# Designing a minibinder against a STAS/SEC14 domain-containing protein

The target is a STAS/SEC14 domain-containing protein from Hymenobacteraceae, and the sequence used here may represent one domain of it. The site is a mostly helical surface, addressed by a three-helix minibinder of 64 residues.

Target sequence: MSQLTTAHATMSWREEDSVLIAKWCGAVFSRELKQIAQALLEKTQEFKLNKWFLHLEEMQDIDFQDENWLSTVWLENFLSLPIYKLALIPSQYLDNQMSIEQLIKVAQVMKPLEVQYFTEEQEALSWLNEKANTDPLAYFTQN

Starting binder sequence: LDEVLRKFIKDFTPEEQKKNFKKLDEFEARRNAGEMTDEDKAKWKKFVDEVLARAKEVIEARNQ

Predicted complex (target, then binder):
């Protein structure tokens, strides 16, 4: 079974699509957040996944120390992974979403990463599984 | 986030470093005092966006 479940989150991965799917299902305390964040890195590396879908609608407050850890230690490890597409359903809590958006913007400065926000899971998964851009000159010649 | 912004700012010109480190120190002080208003959060977001835009320019100049 390609799934991991914590008290307030689920994670699954599909090697055939090279995608990892993580969904917050309630309030996640600091230890559980670090567990999920670390599992994201470990499963991505173990199964050589290229794409993430993060369903964050129910994600609640991230405390300052966890945000700091995510933007330093965790982010550095994320940048070494082969993730090039990231689909999100944003958190309904504005402070959390602002923090997540800032983290994503830092990542996009440091590596090529396509990011899109969606309101429904089906749309996000459909976008992640699209074939590569049909304009190959723009994709391969941009520097 | 503050730590990663400091790493980016270290690659800016000395004049930019002085300006941006001062702003960052002011935000940190306000945050540590528990005094971040909604207006301060908006200014923080704008500051972060500006630092990241400039960091991207510096990285791109390095890669040409």
């Amino acid at each position: 079974m390609s799934q991991l479940t914590t008290a307030h989150a689920t994670m699954s991965w599909r090697e055939e699509d090279s995608v990892l799917i993580a969904k917050w299902c309630g309030a996640v305390f600091s230890r559980e957040l670090k567990q999920i964040a670390q599992a994201l890195l470990e499963k991505t590396q173990e199964f050589k996944l290229n794409k993430w879908f993060l369903h964050l609608e129910e994600m609640q407050d991230i405390d300052f120390q966890d945000e700091n850890w995510l933007s330093t230690v965790w982010l550095e490890n994320f940048l070494s992974l082969p993730i090039y597409k990231l689909a999100l359903i944003p958190s309904q809590y504005l402070d959390n979403q602002m923090s997540i958006e800032q983290l994503i913007k830092v990542a996009q400065v440091m590596k090529p990463l396509e990011v899109q926000y969606f309101t429904e899971e089906q749309e996000a998964l459909s976008w992640l599984n699209e074939k590569a851009n049909t304009d190959p000159l723009a994709y391969f010649t941009q520097n | 986030l503050d730590e990663v912004l400091r790493k980016f700012i270290k690659d800016f010109t000395p004049e930019e470093q002085k300006k941006n480190f001062k702003k960052l120190d002011e935000f940190e002080a306000r945050r540590n005092a528990g005094e971040m208003t909604d207006e301060d959060k908006a200014k923080w977001k704008k500051f972060v966006d500006e630092v990241l835009a400039r960091a991207k320019e510096v990285i791109e100049a390095r890669n040409q």

One side of the target's site carries Phe64, Glu67, Asn68, Ser71 and Thr72. The other runs from Asp95 to Met110, mixing polar residues such as Gln102 and Lys105 with nonpolar Met98, Leu103, Val106 and Val109.

All structures and binding outcomes here are computed rather than measured. Each trial applies substitutions to the best design so far, called the template, and is compared with it.

## Trial 1: V4A and K45S

Binder Val4, in helix 1, rests against target Val106. Binder Lys45, in helix 3, touches target Met98 and lies near the positive charge of target Lys105.

The variant is predicted to bind better, and both substitutions enter the template. Ala4 meets target Ser71, while Ser45 grazes target Gln102. Binder Leu1 and Asp2 gain contacts around target Phe64, Glu67 and Asn68, although binder Glu3 leaves target Thr72. Reduced charge repulsion and a better-seated N-terminus may both contribute.

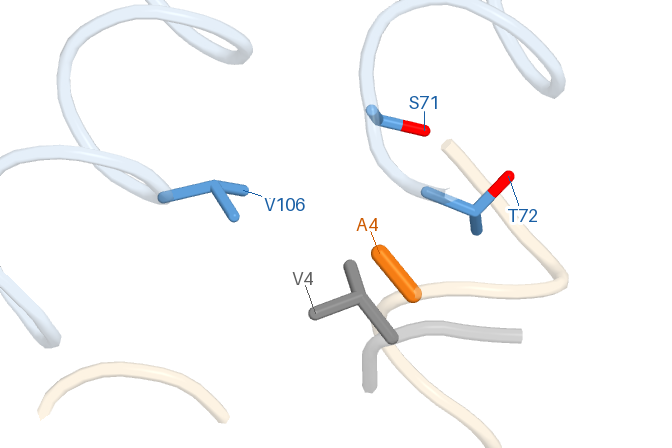
V4A is shown with the old side chain in gray, the new one in orange, and target Ser71, Thr72 and Val106 in blue. Here and below, any dashes link polar atoms that lie close in one sampled model; only those that persist from model to model count as bonds in the text.

## Trial 2: L1A, A4D and R31M

Binder Leu1 lies against target Glu67 and Gln102, with its backbone hydrogen-bonded to target Asn68 and Ser71. Binder Ala4 touches that serine, and binder Arg31, in helix 2, leans on target Phe64.

The result is a large predicted loss, with no reliable bound arrangement. Shrinking the leucine and pressing a carboxylate against the target are both plausible costs, but neither is tested alone.

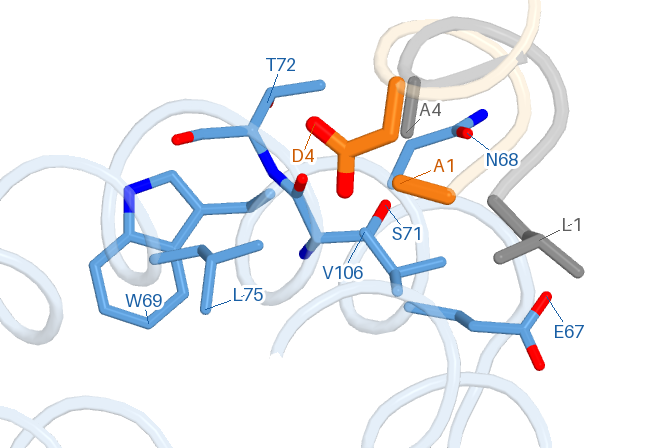
L1A and A4D are overlaid on the template's pose near target Glu67, Asn68 and Ser71.

## Trial 3: L1K and L52I

Binder Leu1 spans the site between target Glu67 and Gln102. Binder Leu52, in helix 3, covers target Lys105, Val106 and Val109.

This pair comes out far behind in the prediction, and the binder's placement is uncertain. Lysine may bring charge into a sheltered spot, while isoleucine, branching nearer the backbone, may fit differently from leucine.

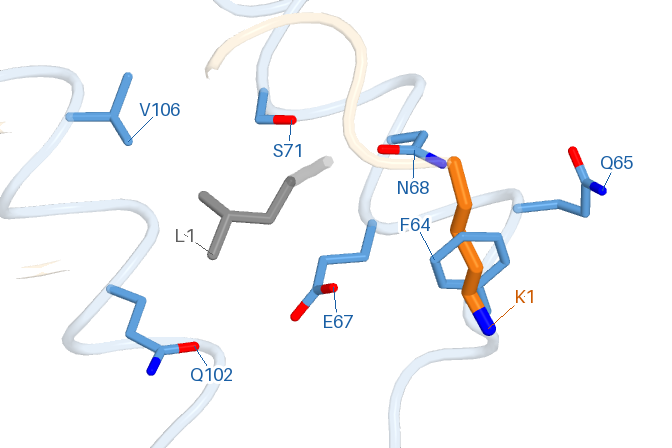
L1K is overlaid on the template's pose beside target Glu67, Ser71 and Gln102.

## Trial 4: L1N, D2F and E3L

The binder's first three residues all form backbone hydrogen bonds to target Asn68. Leu1 also touches target Glu67 and Gln102, and Asp2 touches target Phe64.

The combination is computed to be unfavorable. Asn1 bonds to the backbone of target Ser99 but loses the bond to target Ser71. Phe2 stays on target Phe64, and Leu3 reaches target Thr72. Binder Ala4 and Trp44 also gain contacts, so more contacts need not mean a better design. Burying the polar asparagine may outweigh them.

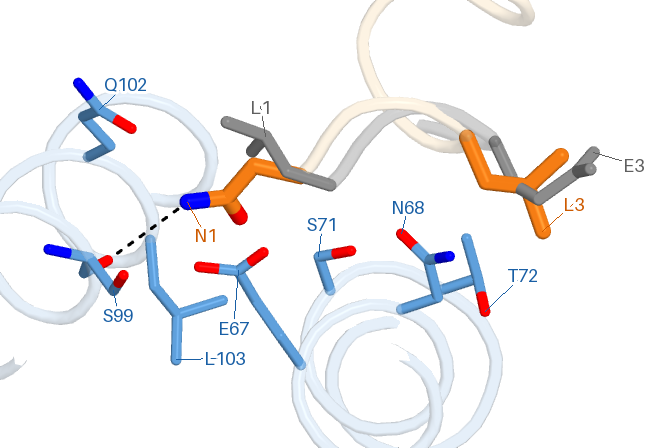
L1N and E3L appear with target Asn68, Ser71, Thr72 and Ser99.

## Trial 5: A4Y, D49Q and A55V

Binder Ala4 sits against target Ser71. In binder helix 3, Asp49 forms a salt bridge with target Lys105, and Ala55 brushes target Val109.

The variant is predicted to bind far worse and has no dependable pose. Tyrosine may be too bulky for the alanine's space, and neutral glutamine cannot preserve the salt bridge.

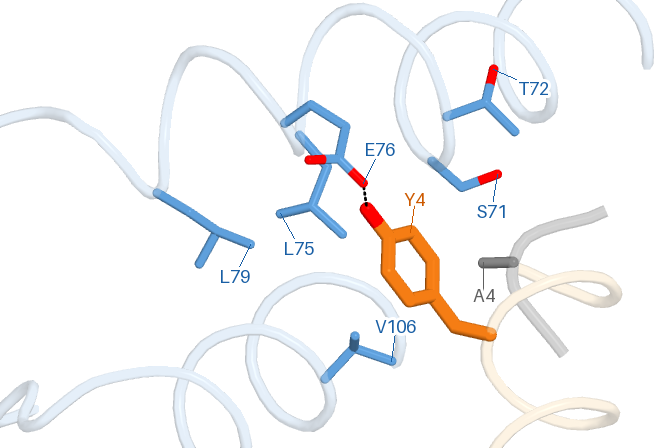
A4Y is drawn with target Ser71, Thr72, Leu75 and Val106.

## Trial 6: D2I and K23E

Binder Asp2 lies on target Phe64 and bonds through its backbone to target Asn68. Binder Lys23, in helix 2, has no lasting target contact.

This is a predicted gain, and both substitutions are carried forward. Ile2 keeps the same partners, while Glu23 stays out of contact. A hydrocarbon probably suits the aromatic ring better than a carboxylate does, though the charge reversal at position 23 could also matter.

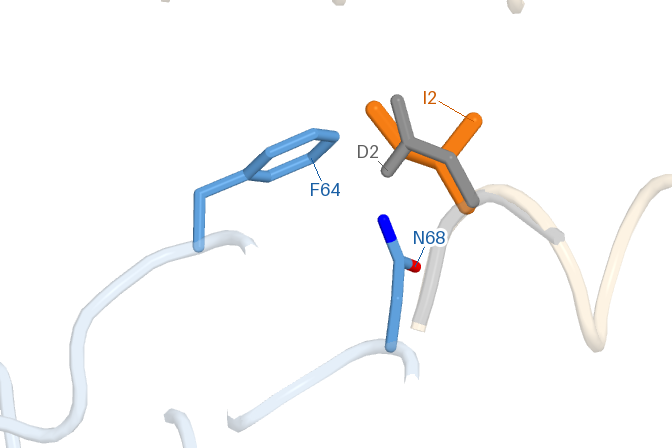
D2I is shown beside target Phe64 and Asn68.

## Trial 7: L1I, N32Q and W44Y

Binder Leu1 nestles against target Glu67 and Gln102, and binder Trp44, in helix 3, hydrogen-bonds to that glutamine. Binder Asn32, in helix 2, has no regular partner on the target.

The prediction shows a large loss. Ile1 reaches target Leu103 but lacks the backbone bonds to target Glu67 and Ser71. Tyr44 only skims target Gln102, and binder Val48 loses its contact there. Weakened packing around the glutamine is one likely cause.

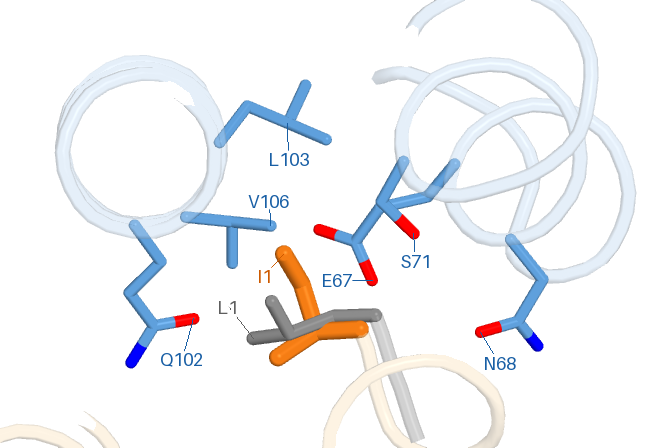
L1I appears among target Glu67, Gln102 and Leu103.

## Trial 8: L1H, I2T and K56F

Binder Leu1 contacts target Glu67 and Gln102, while binder Ile2 covers target Phe64. Binder Lys56, in helix 3, just reaches target Val109.

These substitutions are computed to be strongly unfavorable, leaving no trustworthy contacts to inspect. Greater polarity at the first two positions may undermine their packing, though the phenylalanine's role is unknown.

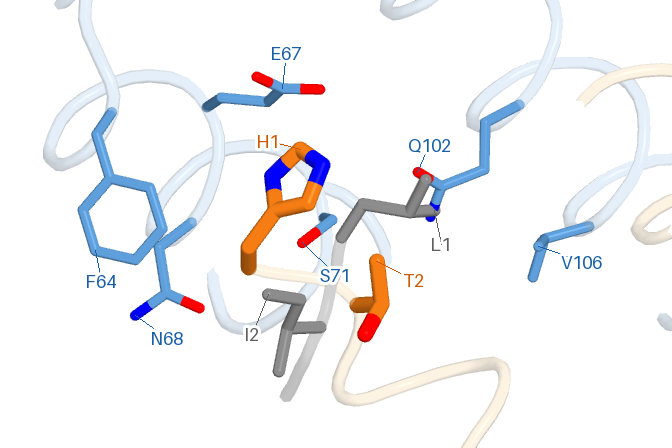
L1H and I2T are shown with target Phe64, Glu67 and Gln102.

## Trial 9: A4V, E23K and S45K

All three substitutions restore starting residues. Binder Ala4 touches target Ser71, binder Ser45 now hydrogen-bonds to target Gln102, and binder Glu23 lies outside the interface.

The reversion comes out behind in the prediction. Val4 returns to target Val106, and Lys45 to target Met98, close to target Lys105. Binder Leu1 and Ile2 lose their backbone bonds to target Asn68. This mirrors trial 1, again suggesting repulsion and N-terminal seating without separating them.

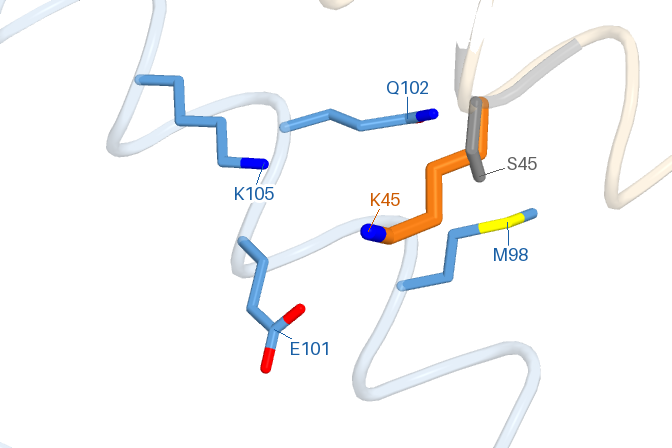
S45K is drawn near target Met98, Gln102 and Lys105.

## Trial 10: L1I and E26K

Binder Leu1 sits between target Glu67 and Gln102, whereas binder Glu26, in helix 2, makes no persistent target contact.

Predicted binding is essentially unchanged, so the template stays. Ile1 adds contact with target Leu103, and binder Ala4 reaches target Val106, but the backbone bond to target Glu67 disappears. These changes may offset one another.

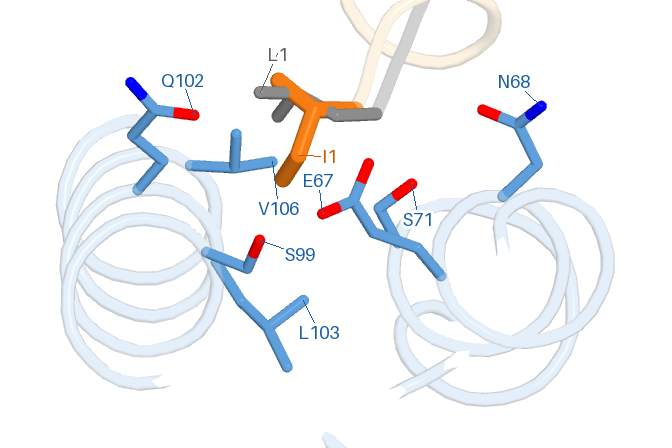
L1I is shown with target Glu67, Leu103 and Val106.

## Trial 11: R31M and L52E

Binder Arg31 rests on target Phe64 and forms a salt bridge with target Glu67. Binder Leu52 lies across target Lys105, Val106 and Val109.

A large predicted loss follows, and the binder cannot be placed reliably. Methionine cannot form the salt bridge, and glutamate probably suits the valines poorly despite the nearby lysine. Either substitution could be responsible.

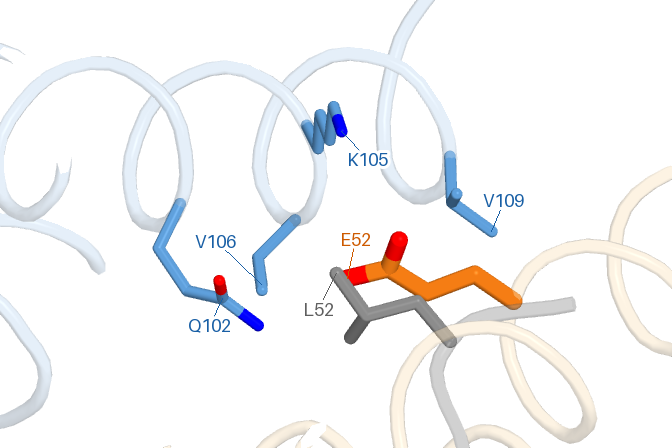
L52E appears with target Lys105, Val106 and Val109.

## Trial 12: L1I and K18V

Binder Leu1, against target Glu67 and Gln102, changes this time alongside binder Lys18, a helix 2 residue with no stable target contact.

The variant comes out level in the prediction and is not kept. Again Ile1 reaches target Leu103, and binder Ala4 meets target Val106. Isoleucine thus seems tolerated, which shifts suspicion in trial 7 toward the other substitutions.

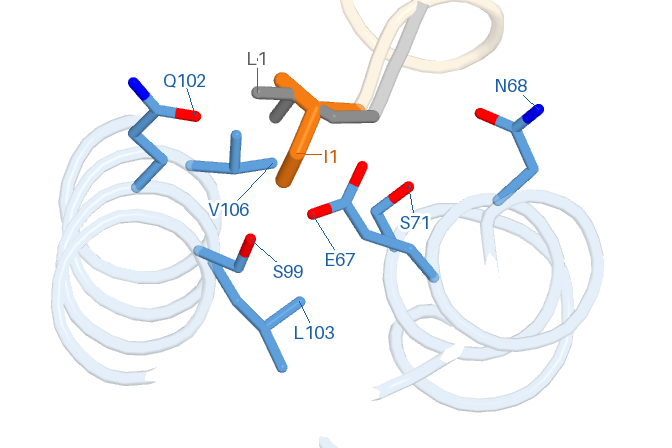
L1I is drawn beside target Asn68, Ser71 and Leu103.

## Trial 13: F8Y, V48L and L52F

Binder Phe8, in helix 1, covers target Val106, Val109 and Met110, sharing the valines with binder Leu52. Binder Val48 touches target Gln102.

The design is predicted to bind much worse, and no clear pose emerges. Every substitution enlarges a contacting side chain, so crowding is plausible. Tyrosine also brings a hydroxyl toward a nonpolar patch.

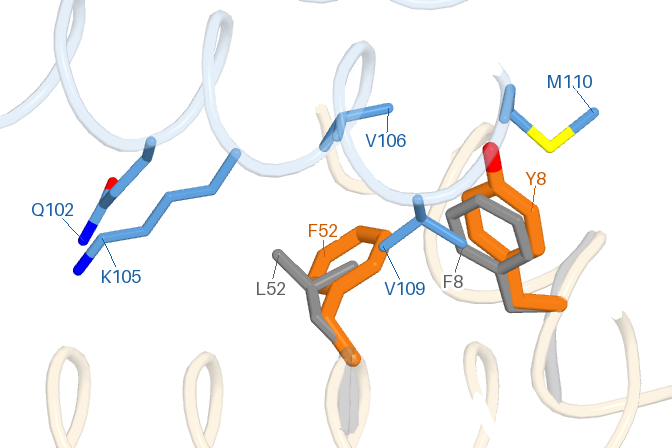
L52F and F8Y are overlaid on the template's pose near target Val106, Val109 and Met110.

## Trial 14: E28D and R31E

In binder helix 2, Glu28 lightly touches target Phe64, while Arg31 lies against that ring and pairs with target Glu67.

The pair is computed to be highly unfavorable. Neither new residue maintains target contact. Binder Leu1 also loses its packing against target Glu67, and binder Ile2 its bond to target Asn68. Replacing a salt bridge with like charges probably loosens this side, although shortening residue 28 may contribute.

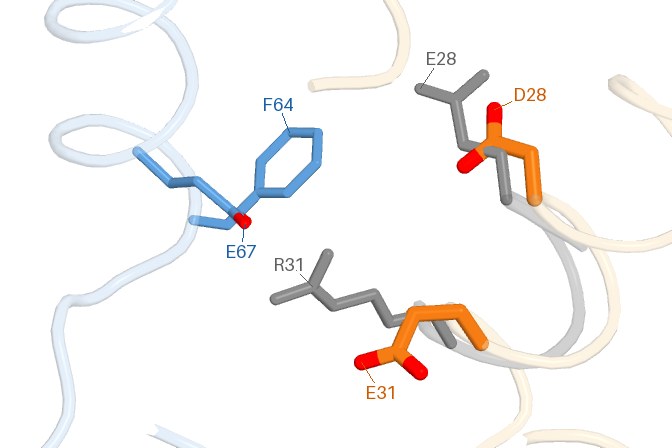
R31E and E28D are shown with target Phe64 and Glu67.

## Trial 15: L1I, E3D and N32Q

Binder Leu1 touches target Glu67 and Gln102. Binder Glu3 rests on target Asn68 and bonds to it through the backbone, while binder Asn32 has no consistent target partner.

This variant comes out ahead in the prediction and becomes the template. Ile1 adds target Leu103, Asp3 retains target Asn68, and the longer Gln32 reaches target Phe64. Binder Ala4 and Trp44 gain packing against target Val106 and Gln102, respectively. Fuller coverage of the site may explain the gain. Since L1I and N32Q are accommodated here, W44Y becomes the leading suspect in trial 7.

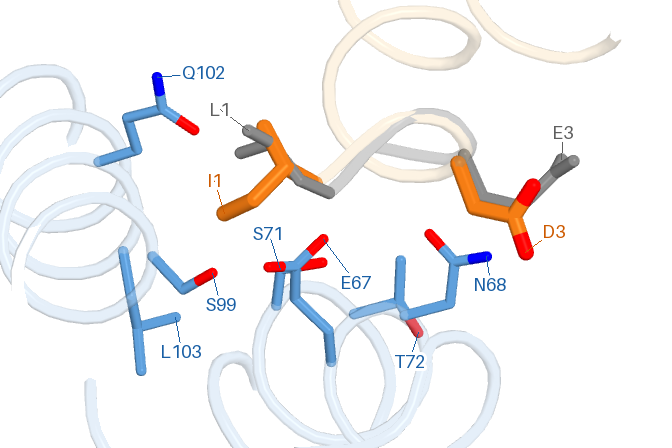
L1I and E3D appear with target Asn68, Gln102 and Leu103.

## Trial 16: D3S, A55L and K56R

Binder Asp3 engages target Asn68, while binder Ala55 and Lys56 make only glancing contact with target Val109.

The outcome is a large predicted loss. Ser3 adds a hydrogen bond to target Asn68, and Leu55 and Arg56 both settle on target Val109. However, binder Phe8 loses target Val109 and Met110, and binder Ala4 loses target Val106. Added bulk on helix 3 may displace more valuable packing by helix 1.

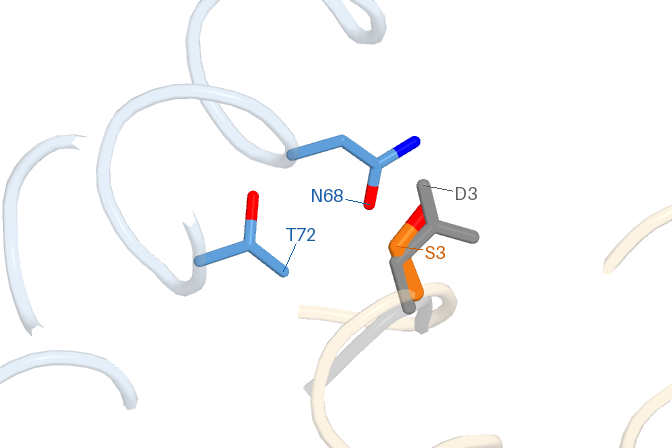
D3S is drawn beside target Asn68 and Thr72.

## Trial 17: I1V and F8W

Binder Ile1 fits against target Glu67, Gln102 and Leu103, and binder Phe8 against target Val106, Val109 and Met110.

The variant is predicted to bind worse. Val1 keeps its partners and adds a backbone bond to target Glu67, but Trp8 misses target Val106. Binder Lys41 gains target Met98, while binder Ser45 loses its bond to target Gln102. The larger ring may fit less well, though its effect is not isolated.

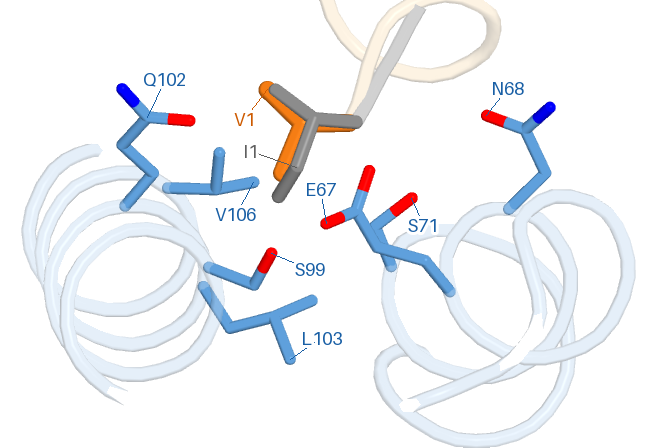
I1V is shown among target Glu67, Gln102 and Leu103.

## Trial 18: I1D and I2F

Binder Ile1 reaches target Leu103 between the two sides of the site, and binder Ile2 lies on target Phe64.

The prediction puts this pair far behind, without a settled binding geometry. Phe2 was compatible with a bound pose in trial 4, so burying a charge at position 1 is the likelier problem.

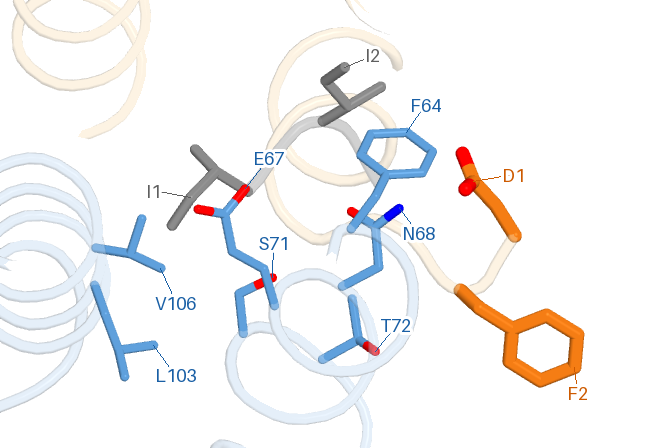
I1D and I2F are overlaid on the template's pose near target Phe64, Glu67 and Leu103.

## Trial 19: L52F and I59T

Binder Leu52 contacts target Lys105, Val106 and Val109. Binder Ile59, farther along helix 3, grazes the last of these.

The change is computed to be very unfavorable, and the bound arrangement is unresolved. As in trial 13, a rigid ring may not fit the leucine's space, although L52F is never tested alone.

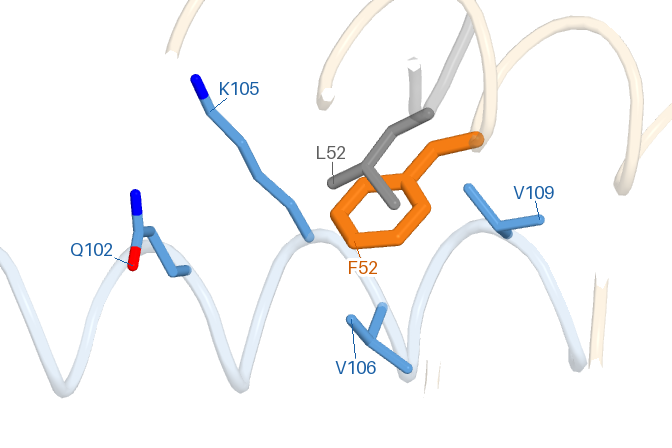
L52F appears with target Lys105, Val106 and Val109.

## The final design

The best design comes from trial 15 and carries L1I, D2I, E3D, V4A, K23E, N32Q and K45S. It is predicted to bind far better than the starting binder, with a confidently modelled interface.

Final binder sequence: IIDALRKFIKDFTPEEQKKNFKELDEFEARRQAGEMTDEDKAKWSKFVDEVLARAKEVIEARNQ

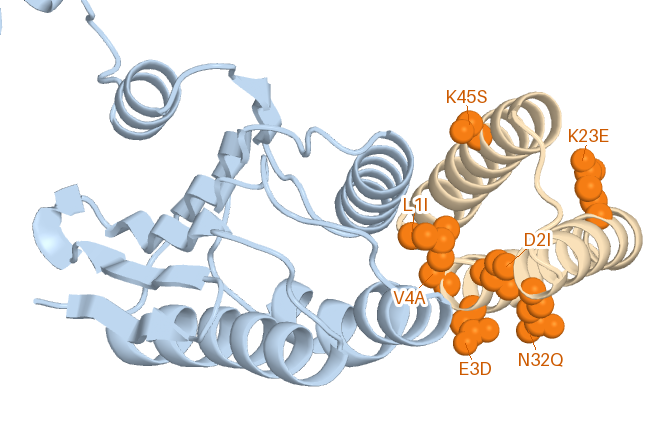
The final complex shows the target in pale blue and the binder in pale orange, with side chains that differ from the start as orange spheres.

## What this target wants from a binder

The predictions favor a closely seated binder N-terminus, with backbone hydrogen bonds to target Asn68 and Ser71. They prefer isoleucine or leucine at position 1, isoleucine at 2, an acidic residue at 3 and a small alanine at 4. Binder Ile2, Glu28, Arg31 and Gln32 surround target Phe64, with the arginine also pairing with target Glu67.

Across the site, the favored designs keep binder Phe8 and Leu52 on the nonpolar patch around target Val106 and Val109. Binder Trp44, Ser45 and Val48 give target Gln102 both packing and hydrogen bonds, while binder Lys41 and Asp49 complement the charges of target Asp95 and Lys105.

Because the substitutions come in groups, individual preferences remain inferences. On the binder, the predictions discourage polar or charged residues at position 1, bulk or charge at 4, loss of the arginine at 31 or the tryptophan at 44, and lysine at 45. They also disfavor replacing Leu52 or enlarging positions 8, 55 and 56, where extra bulk may disturb packing that already fits.